The target was nicotinamidase from Escherichia coli, the enzyme that hydrolyses nicotinamide to nicotinic acid. Its site for the binder, a miniprotein of 93 residues, consisted mainly of a helix, nearby loops and part of a strand. All structures and effects described here are predictions of a structural model and have not been verified by measurement.

Target sequence: MPPRALLLVDLQNDFCAGGALAVPEGDSTVDVANRLIDWCQSRGEAVIASQDWHPANHGSFASQHGVEPYTPGQLDGLPQTFWPDHCVQNSEGAQLHPLLHQKAIAAVFHKGENPLVDSYSAFFDNGRRQKTSLDDWLRDHEIDELIVMGLATDYCVKFTVLDALQLGYKVNVITDGCRGVNIQPQDSAHAFMEMSAAGATLYTLADWEETQG

Starting binder sequence: SNIPDDEFYVYVWRILADGRLWDAVLMVEASGVIFVIVDPDGEFHDFDTEAMTDDELVEAAHDFFRDHTEGDGAKSGDVQRLLAELAERLRNR

Predicted structure:
Amino acid sequence: MPPRALLLVDLQNDFCAGGALAVPEGDSTVDVANRLIDWCQSRGEAVIASQDWHPANHGSFASQHGVEPYTPGQLDGLPQTFWPDHCVQNSEGAQLHPLLHQKAIAAVFHKGENPLVDSYSAFFDNGRRQKTSLDDWLRDHEIDELIVMGLATDYCVKFTVLDALQLGYKVNVITDGCRGVNIQPQDSAHAFMEMSAAGATLYTLADWEETQG
Amino acid sequence: SNIPDDEFYVYVWRILADGRLWDAVLMVEASGVIFVIVDPDGEFHDFDTEAMTDDELVEAAHDFFRDHTEGDGAKSGDVQRLLAELAERLRNR
């Protein structure tokens, strides 16, 4: 059976209730994550996570430009939505959610450390100027298939899935484990359609457990 | 747990009509539903589901294909399957 890993995208306090960039119903992803963690551990399949890890002066922060959060603009020649300050390195907001079964996570991949470019994908920054160690780690462990869930559907989840597909991974997305920022109401629907059109297979958690069990 | 198993769902269709491929997505959430059709040119067509009953949404999807396909394109097996499955998913949520 080919090696497979569960990739938990950005299940961090700042993206959950009470956080600086709270995603609507973002906390609901943690229960799905814990059920998938238990499922993967029962099969000996690895669990890994990505983590936004911004310096306090990160160029994606609206505060660095004197603009309101959620304002579109440009960062170092790339399109950028400017965000509330969030996931600042070592802050409480940057920590993984306390109810997540974190001891099962074999590796954590920080992203968004370069203040000149945002990093939605767990694989590459938004300018594709540098990659994280995620792809190398997956290759070193002979993993060629991913189960993906996390925050946010329309940003880090979508871009991570699209990059994984482009890199040649088989990608399964657990839809009820994803929640979107939804600046526009349909943004999550568009994101799921983009992932599916690029070759990802979409499952609810229940369908995953029934078909893969 | 008393939490409904089907509270959040994403259903996707690939539809052959007029010899071209269309896609559709239905998201079912606690707050309501979102429905989108993607045409063969990759353009998203969002439906105003908050302003529609379930029956109105199914009819709007049918009208969409009638208006965007030639001849009997809206009667294709894939379009008819989408309409039937859309109605079923809306009814059973």
């Amino acid at each position: 059976m080919p090696p497979r890993a569960l990739l938990l995208v950005d299940l961090q306090n700042d993206f959950c209730a009470g956080g600086a960039l709270a995603v609507p119903e973002g906390d609901s992803t943690v229960d799905v994550a814990n059920r998938l963690i238990d499922w993967c551990q029962s099969r000996g399949e690895a669990v890994i996570a990505s983590q936004d890890w911004h310096p306090a002066n990160h160029g994606s922060f609206a505060s660095q430009h004197g603009v309101e959060p959620y304002t579109p603009g440009q960062l170092d020649g790339l399109p950028q939505t400017f965000w509330p300050d969030h996931c600042v390195q070592n802050s409480e907001g940057a920590q993984l959610h306390p109810l997540l079964h974190q001891k099962a996570i074999a590796a954590v991949f920080h992203k968004g450390e370069n203040p000149l470019v945002d990093s939605y994908s767990a694989f590459f920054d938004n300018g594709r100027r540098q990659k994280t160690s995620l792809d190398d780690w997956l290759r070193d462990h002979e993993i060629d298939e991913l189960i993906v869930m996390g925050l946010a559907t329309d940003y880090c989840v979508k871009f991570t899935v699209l990059d994984a597909l482009q890199l040649g991974y088989k990608v399964n997305v657990i839809t009820d484990g994803c929640r979107g920022v939804n600046i526009q109401p349909q943004d999550s629907a568009h994101a799921f359609m983009e992932m599916s059109a690029a070759g990802a297979t979409l499952y609810t958690l229940a369908d995953w457990e029934e078909t893969q069990g | 747990s008393n939490i409904p198993d089907d509270e959040f769902y994403v259903y996707v269709w690939r539809i052959l009509a007029d010899g071209r491929l269309w896609d559709a997505v239905l998201m079912v959430e606690a707050s309501g539903v979102i429905f989108v059709i993607v045409d063969p040119d990759g353009e998203f067509h969002d439906f105003d589901t908050e302003a529609m009953t379930d029956d109105e949404l199914v009819e709007a999807a049918h009208d969409f294909f009638r208006d965007h396909t030639e001849g009997d394109g809206a009667k294709s097996g894939d379009v008819q399957r989408l309409l039937a499955e859309l109605a079923e998913r809306l009814r059973n949520r």

The starting binder laid four strands across the target helix bearing Gln186, Ala189, His190, Phe192 and Met193, while a binder loop met the target loop residues Thr175, Asp176 and Arg179. Below, residues numbered above 93 belong to the target, and the others to the binder unless stated otherwise. Each round mutated the running best, initially the starting design, and was judged against it.

Round 1 combined V12I, M27L and D46Q. On the binder's strands, Val12 had touched Met193, Met27 had lain against Ser188, Ala189 and Phe192, and Asp46 had hydrogen-bonded to Gln186 and His190. The mutant was predicted to bind far less avidly than the running best. It could not be placed reliably on the target, so no single mutation could be blamed.

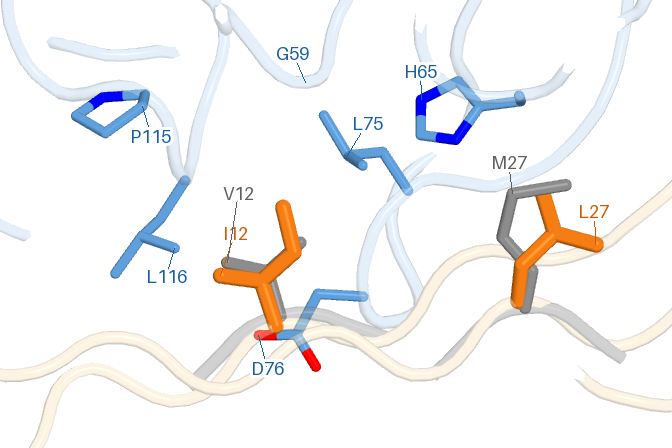
V12I and M27L, with the old binder laid onto the new pose, old side chains in gray, new ones in orange, and target residues including His65, Leu75 and Leu116 in blue. In every panel, a dashed line is a polar contact in that particular model; the text goes by what most predictions agree on, which may be fewer bonds.

Round 2 made F44I alone, on the fourth strand, where Phe44 had rested on His190 and Met193. The prediction was a far poorer binder than the running best. No dependable pose emerged. The aromatic ring may have supplied packing that a smaller, branched side chain could not replace in these surroundings.

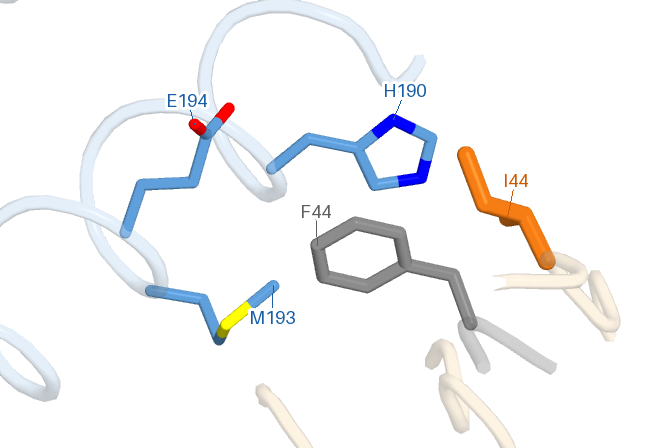
F44I, shown with target residues His190, Met193 and Glu194.

Round 3 paired F44I with Y9R, replacing a first-strand tyrosine that had touched Thr204. With both in place, the binder was modelled to bind more loosely. Arg9 only grazed Thr204, Ile44 kept His190 but lost Met193, and Asp46 lost its hydrogen bond to His190. Thinner coverage of the helix was a plausible cause.

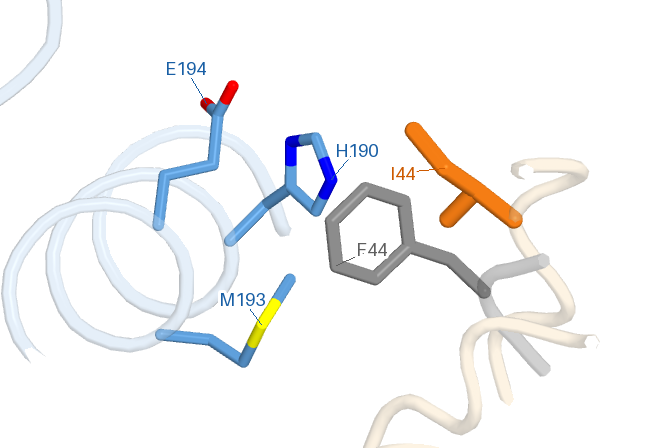
F44I in the double mutant, with target residues His190, Met193 and Glu194.

Round 4 introduced Y9Q, V12M and D46L, at positions that had contacted Thr204, Met193, and the pair Gln186 and His190, respectively. Following these mutations, the binder was expected to bind less tightly. Met12 reached Ser196 and Leu202 as well as Met193, but Gln9 scarcely met Thr204, and Leu46 lay against Pro185. A leucine side chain cannot form hydrogen bonds, and losing those of Asp46 may have outweighed the added packing.

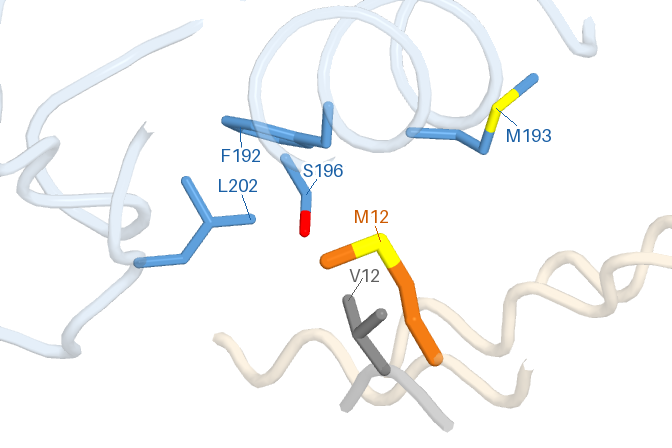
V12M, with target residues Phe192, Met193, Ser196 and Leu202.

Round 5 made F8Y in the binder loop, where Phe8 had contacted Thr175, Asp176, Arg179 and Phe192. In the model, the variant looked neither better nor worse than the running best, which was retained. Tyr8 hydrogen-bonded to the backbone of Cys178 but left Thr175 and Phe192, so the polar gain perhaps offset the lost packing.

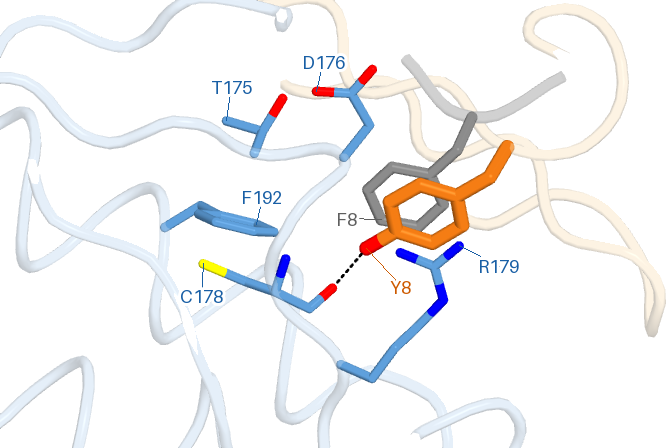
F8Y, with target residues Thr175, Asp176, Cys178, Arg179 and Phe192.

Round 6 combined V10Y and D46Y. Val10, on the first strand, had sat against Thr175 and Phe192, and Asp46 had bonded to Gln186 and His190. Predicted engagement of the target waned sharply. The complex had no reliable arrangement, so crowding by the larger rings remained only a possible explanation.

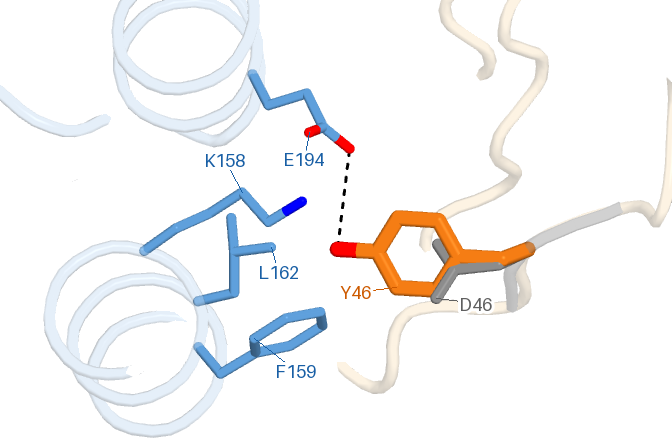
D46Y, with the old binder laid onto the new pose and target residues Lys158, Phe159, Leu162 and Glu194.

Round 7 made V36N on the third strand, where valine had touched His190. The mutant was expected to bind less avidly than the running best. Asn36 made only glancing contact with Ala189 and His190, and Met27 lost Phe192. An amide is costly to remove from water, and this one apparently found no hydrogen bond in return.

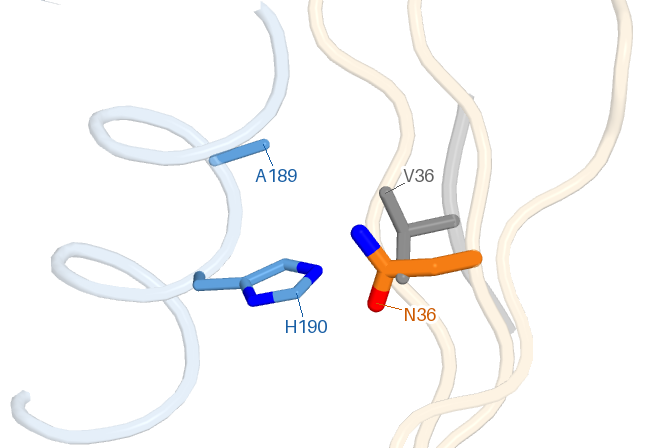
V36N, with target residues Ala189 and His190.

Round 8 made F8I, replacing the ring that had lain against Thr175, Asp176, Arg179 and Phe192. The computed result was a better binder, which became the running best. Ile8 kept the target loop contacts and used its own backbone to hydrogen-bond to Thr175, while Val10 gained Leu202 and Ile34 gained Ala189. The smaller side chain probably let the main chain settle closer to the target.

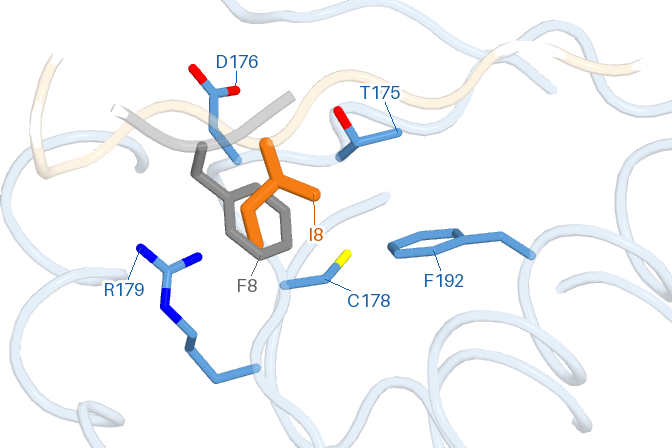
F8I, with target residues Thr175, Asp176, Arg179 and Phe192.

Round 9 made D6E in the same binder loop. Asp6 had bonded through its backbone to Arg179 and lain near the target's Asp31. Once glutamate was in place, the binder was predicted to bind slightly more loosely. Glu6 kept the backbone bond but met the target's Glu25, so the longer side chain seemingly exchanged one repulsion for another.

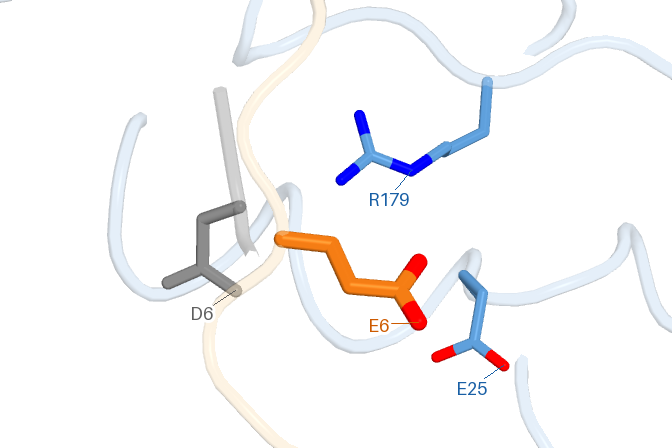
D6E, with target residues Glu25 and Arg179.

Round 10 combined V10F and M27Q. Val10 had contacted Thr175, Phe192 and Leu202, and Met27 had covered Ser188, Ala189 and Phe192. Following these mutations, the binder was expected to bind far less tightly. Phe10 traded Leu202 for Ser188, Gln27 hardly reached the helix, and Ile8 lost its bond to Thr175. Bulk at position 10, polarity at position 27, or both may have disturbed the fit around Phe192.

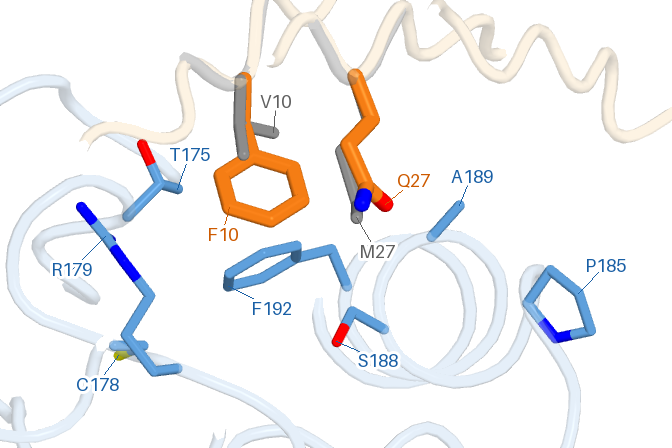
V10F and M27Q, with the old binder laid onto the new pose and target residues including Thr175, Ser188, Ala189 and Phe192.

Round 11 made D46E. In the running best, Asp46 had touched Gln186 and hydrogen-bonded to His190. The modelled variant looked like a far worse binder. Glu46 bonded to Gln186 but no longer to His190. Because the charge was unchanged, the result suggested that placement of the carboxylate mattered, and that one extra methylene group could spoil it.

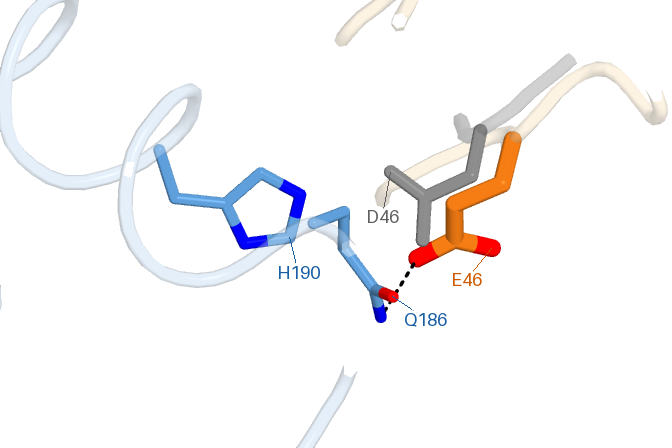
D46E, with target residues Gln186 and His190.

Round 12 paired I8W with M27T. Ile8 had met Thr175, Asp176 and Arg179, while Met27 had spanned Ser188, Ala189 and Phe192. Computed engagement of the target fell steeply. Trp8 made broad contacts, including hydrogen bonds to the backbones of Thr175 and Cys178, but Thr27 reached only Ala189, Tyr9 lost Thr204 and Val10 lost Leu202. The indole may have displaced the first strand, or threonine may have been too short.

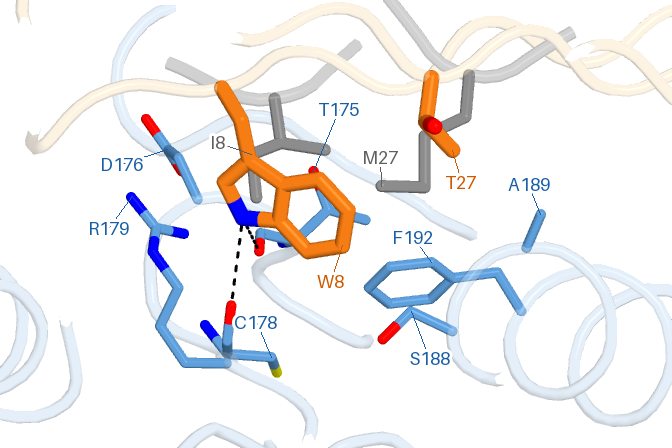
I8W and M27T, with target residues including Thr175, Cys178, Ala189 and Phe192.

Round 13 combined D6N with D46E, changing the aspartates that had bonded to Arg179 and His190, respectively. The mutant was predicted to bind less avidly than the running best. Asn6 kept the backbone bond and removed a like charge near the target's Asp31, but Glu46 again missed His190, which was probably the larger effect.

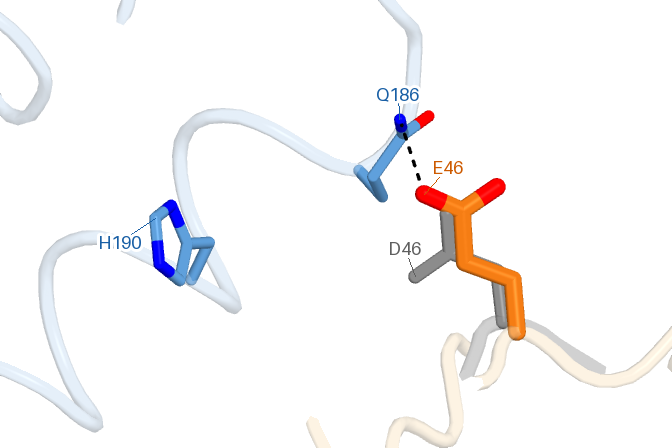
D46E in the double mutant, with target residues Gln186 and His190.

Round 14 made I8Q alone, where isoleucine had bonded to Thr175 and nestled against the target loop. The prediction was a poorer binder than the running best. The Gln8 side chain bonded to the backbones of Thr175 and Cys178, but Val10 lost Leu202 and Ile34 lost Ala189. Side-chain hydrogen bonds seemed a poor substitute for the seating that isoleucine allowed.

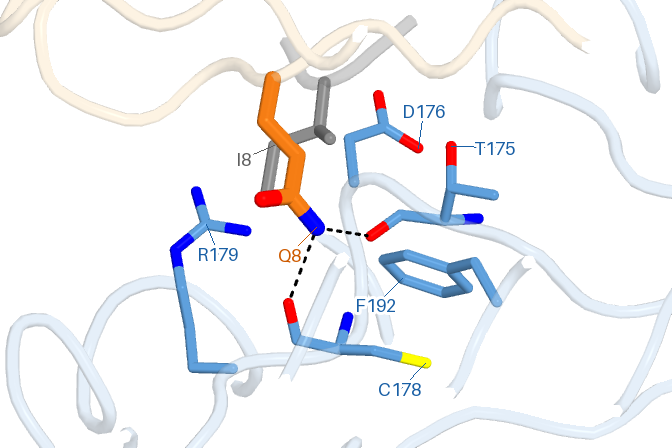
I8Q, with target residues Thr175, Asp176, Cys178 and Arg179.

Round 15 introduced V25L and V38M on the second and third strands. Val25 had contacted Met193, which Val38 had only brushed. With both installed, the binder was modelled to bind more tightly, and it became the running best. Leu25 spread across Ala189, Phe192 and Met193, and Met38 and Phe44 both pressed on Met193. The longer nonpolar side chains probably filled space over the helix, although their contributions could not be separated.

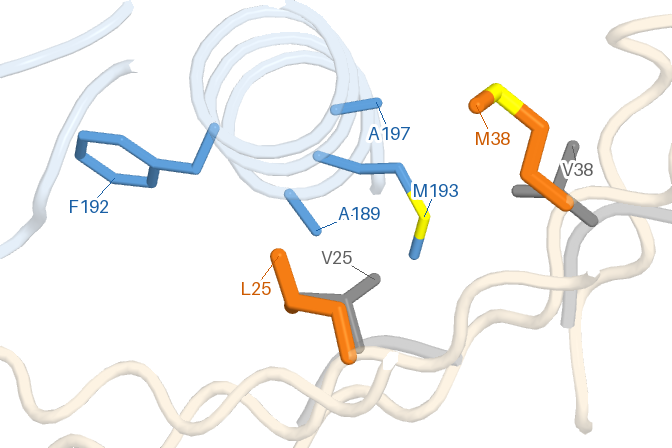
V25L and V38M, with target residues Ala189, Phe192, Met193 and Ala197.

Round 16 combined V12I, V36I and M38Y. Val12 had skimmed Ser196 and Leu202, Val36 had touched His190, and Met38 had lain on Met193. Following these mutations, the binder was expected to bind about as tightly as the running best, which was kept. Ile12 reached Met193, Ile36 added Gln186 and Tyr38 hydrogen-bonded to His190. However, Leu25 lost Phe192 and Ile34 lost Ala189, so gains and losses may have balanced.

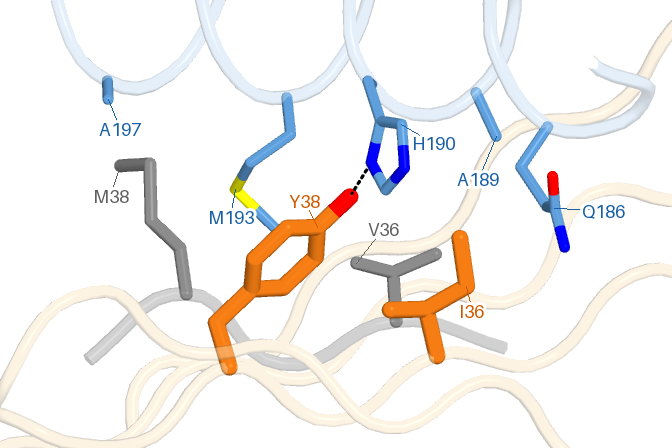
V36I and M38Y, with target residues including Gln186, His190 and Met193.

Round 17 introduced D6N, D23S and F44I. Asp6 had bonded to Arg179, Asp23 on the second strand had touched Met193, and Phe44 had covered His190, Met193 and Glu194. The variant looked slightly better in the model and became the running best. Asn6 and Ser23 preserved the old contacts, Ile44 held His190 and Met193, and Met38 gained Ala197, although Val36 left His190 and Asp46 lost a bond to Gln186.

Removing negative charges near acidic and nonpolar target surfaces may have helped, and Leu25 and Met38 perhaps made the ring at position 44 less necessary than in rounds 2 and 3. None of the three mutations could be credited alone.

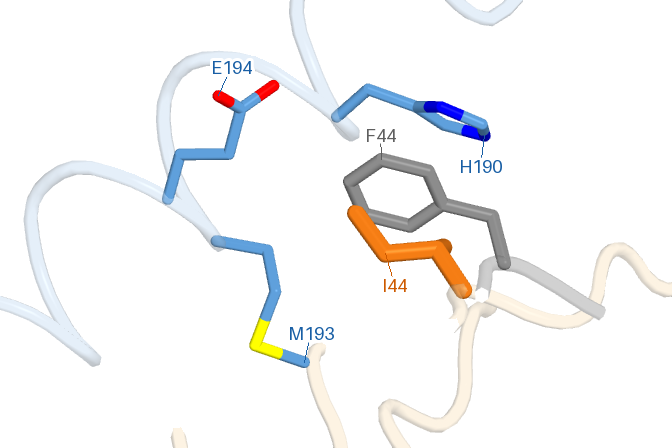
F44I in the triple mutant, with target residues His190, Met193 and Glu194.

Round 18 paired I8H with V12S. Ile8 had bonded to Thr175 and touched Asp176 and Arg179, while Val12 had rested on Ser196. Predicted engagement of the target waned. His8 hydrogen-bonded to Arg179 and the backbone of Thr175, but Ser12 scarcely reached Ser196, and Val10 lost Leu202. The pattern resembled that of I8Q, though reduced packing at position 12 could also have contributed.

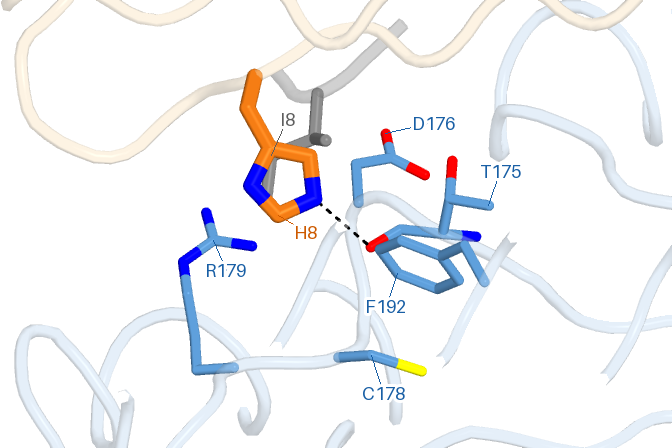
I8H, with target residues Thr175, Asp176, Cys178 and Arg179.

Round 19 combined Y9R and H45Y. Tyr9 had contacted Thr204, whereas His45, on the fourth strand, had no consistent partner on the target. The mutant was predicted to bind much as the running best did, and was not carried forward. Arg9 still lay against Thr204 and Tyr45 remained unengaged, suggesting that both positions tolerated some change.

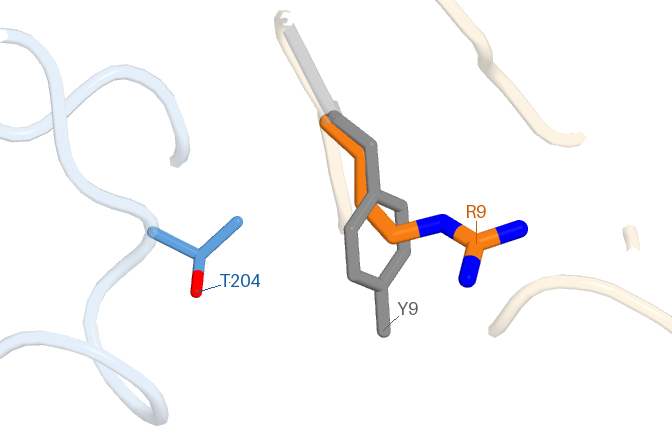
Y9R, with target residue Thr204.

The best design overall was that of round 17, carrying D6N, F8I, D23S, V25L, V38M and F44I. It was predicted to bind far better than the starting design, and its interface was modelled with confidence.

Final binder sequence: SNIPDNEIYVYVWRILADGRLWSALLMVEASGVIFVIMDPDGEIHDFDTEAMTDDELVEAAHDFFRDHTEGDGAKSGDVQRLLAELAERLRNR

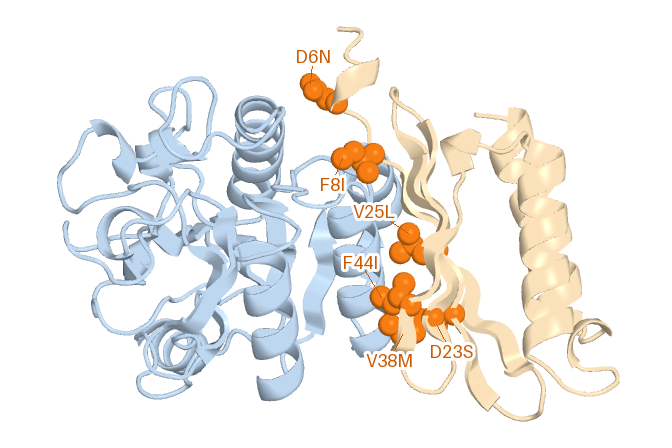
The whole final complex, with the target in pale blue, the binder in pale orange, and side chains that differ from the start as orange spheres.

Taken together, the predictions favored a nonpolar sheet face over the target's Ala189, Phe192 and Met193. Leu25 and Met38, introduced together, supplied reach, alongside Met27, Ile34 and a compact Val10. Variants with an aromatic residue at position 10 or a replacement for Met27 all fared badly, although each carried other mutations. Position 36 did better with valine than with asparagine, and isoleucine at position 44 was acceptable only in a design that also had fuller packing around Met193 and fewer acidic residues.

At the edges of this patch, the predictions favored isoleucine at position 8, with its backbone bonded to Thr175, and aspartate at position 46, bonded to His190. Position 6 met Arg179 through its backbone and appeared to need no negative charge. The changes to avoid, according to the model, were aromatic or polar replacements for Ile8, a longer acidic side chain at position 6, and any of the tested replacements for Asp46, even one as conservative as glutamate.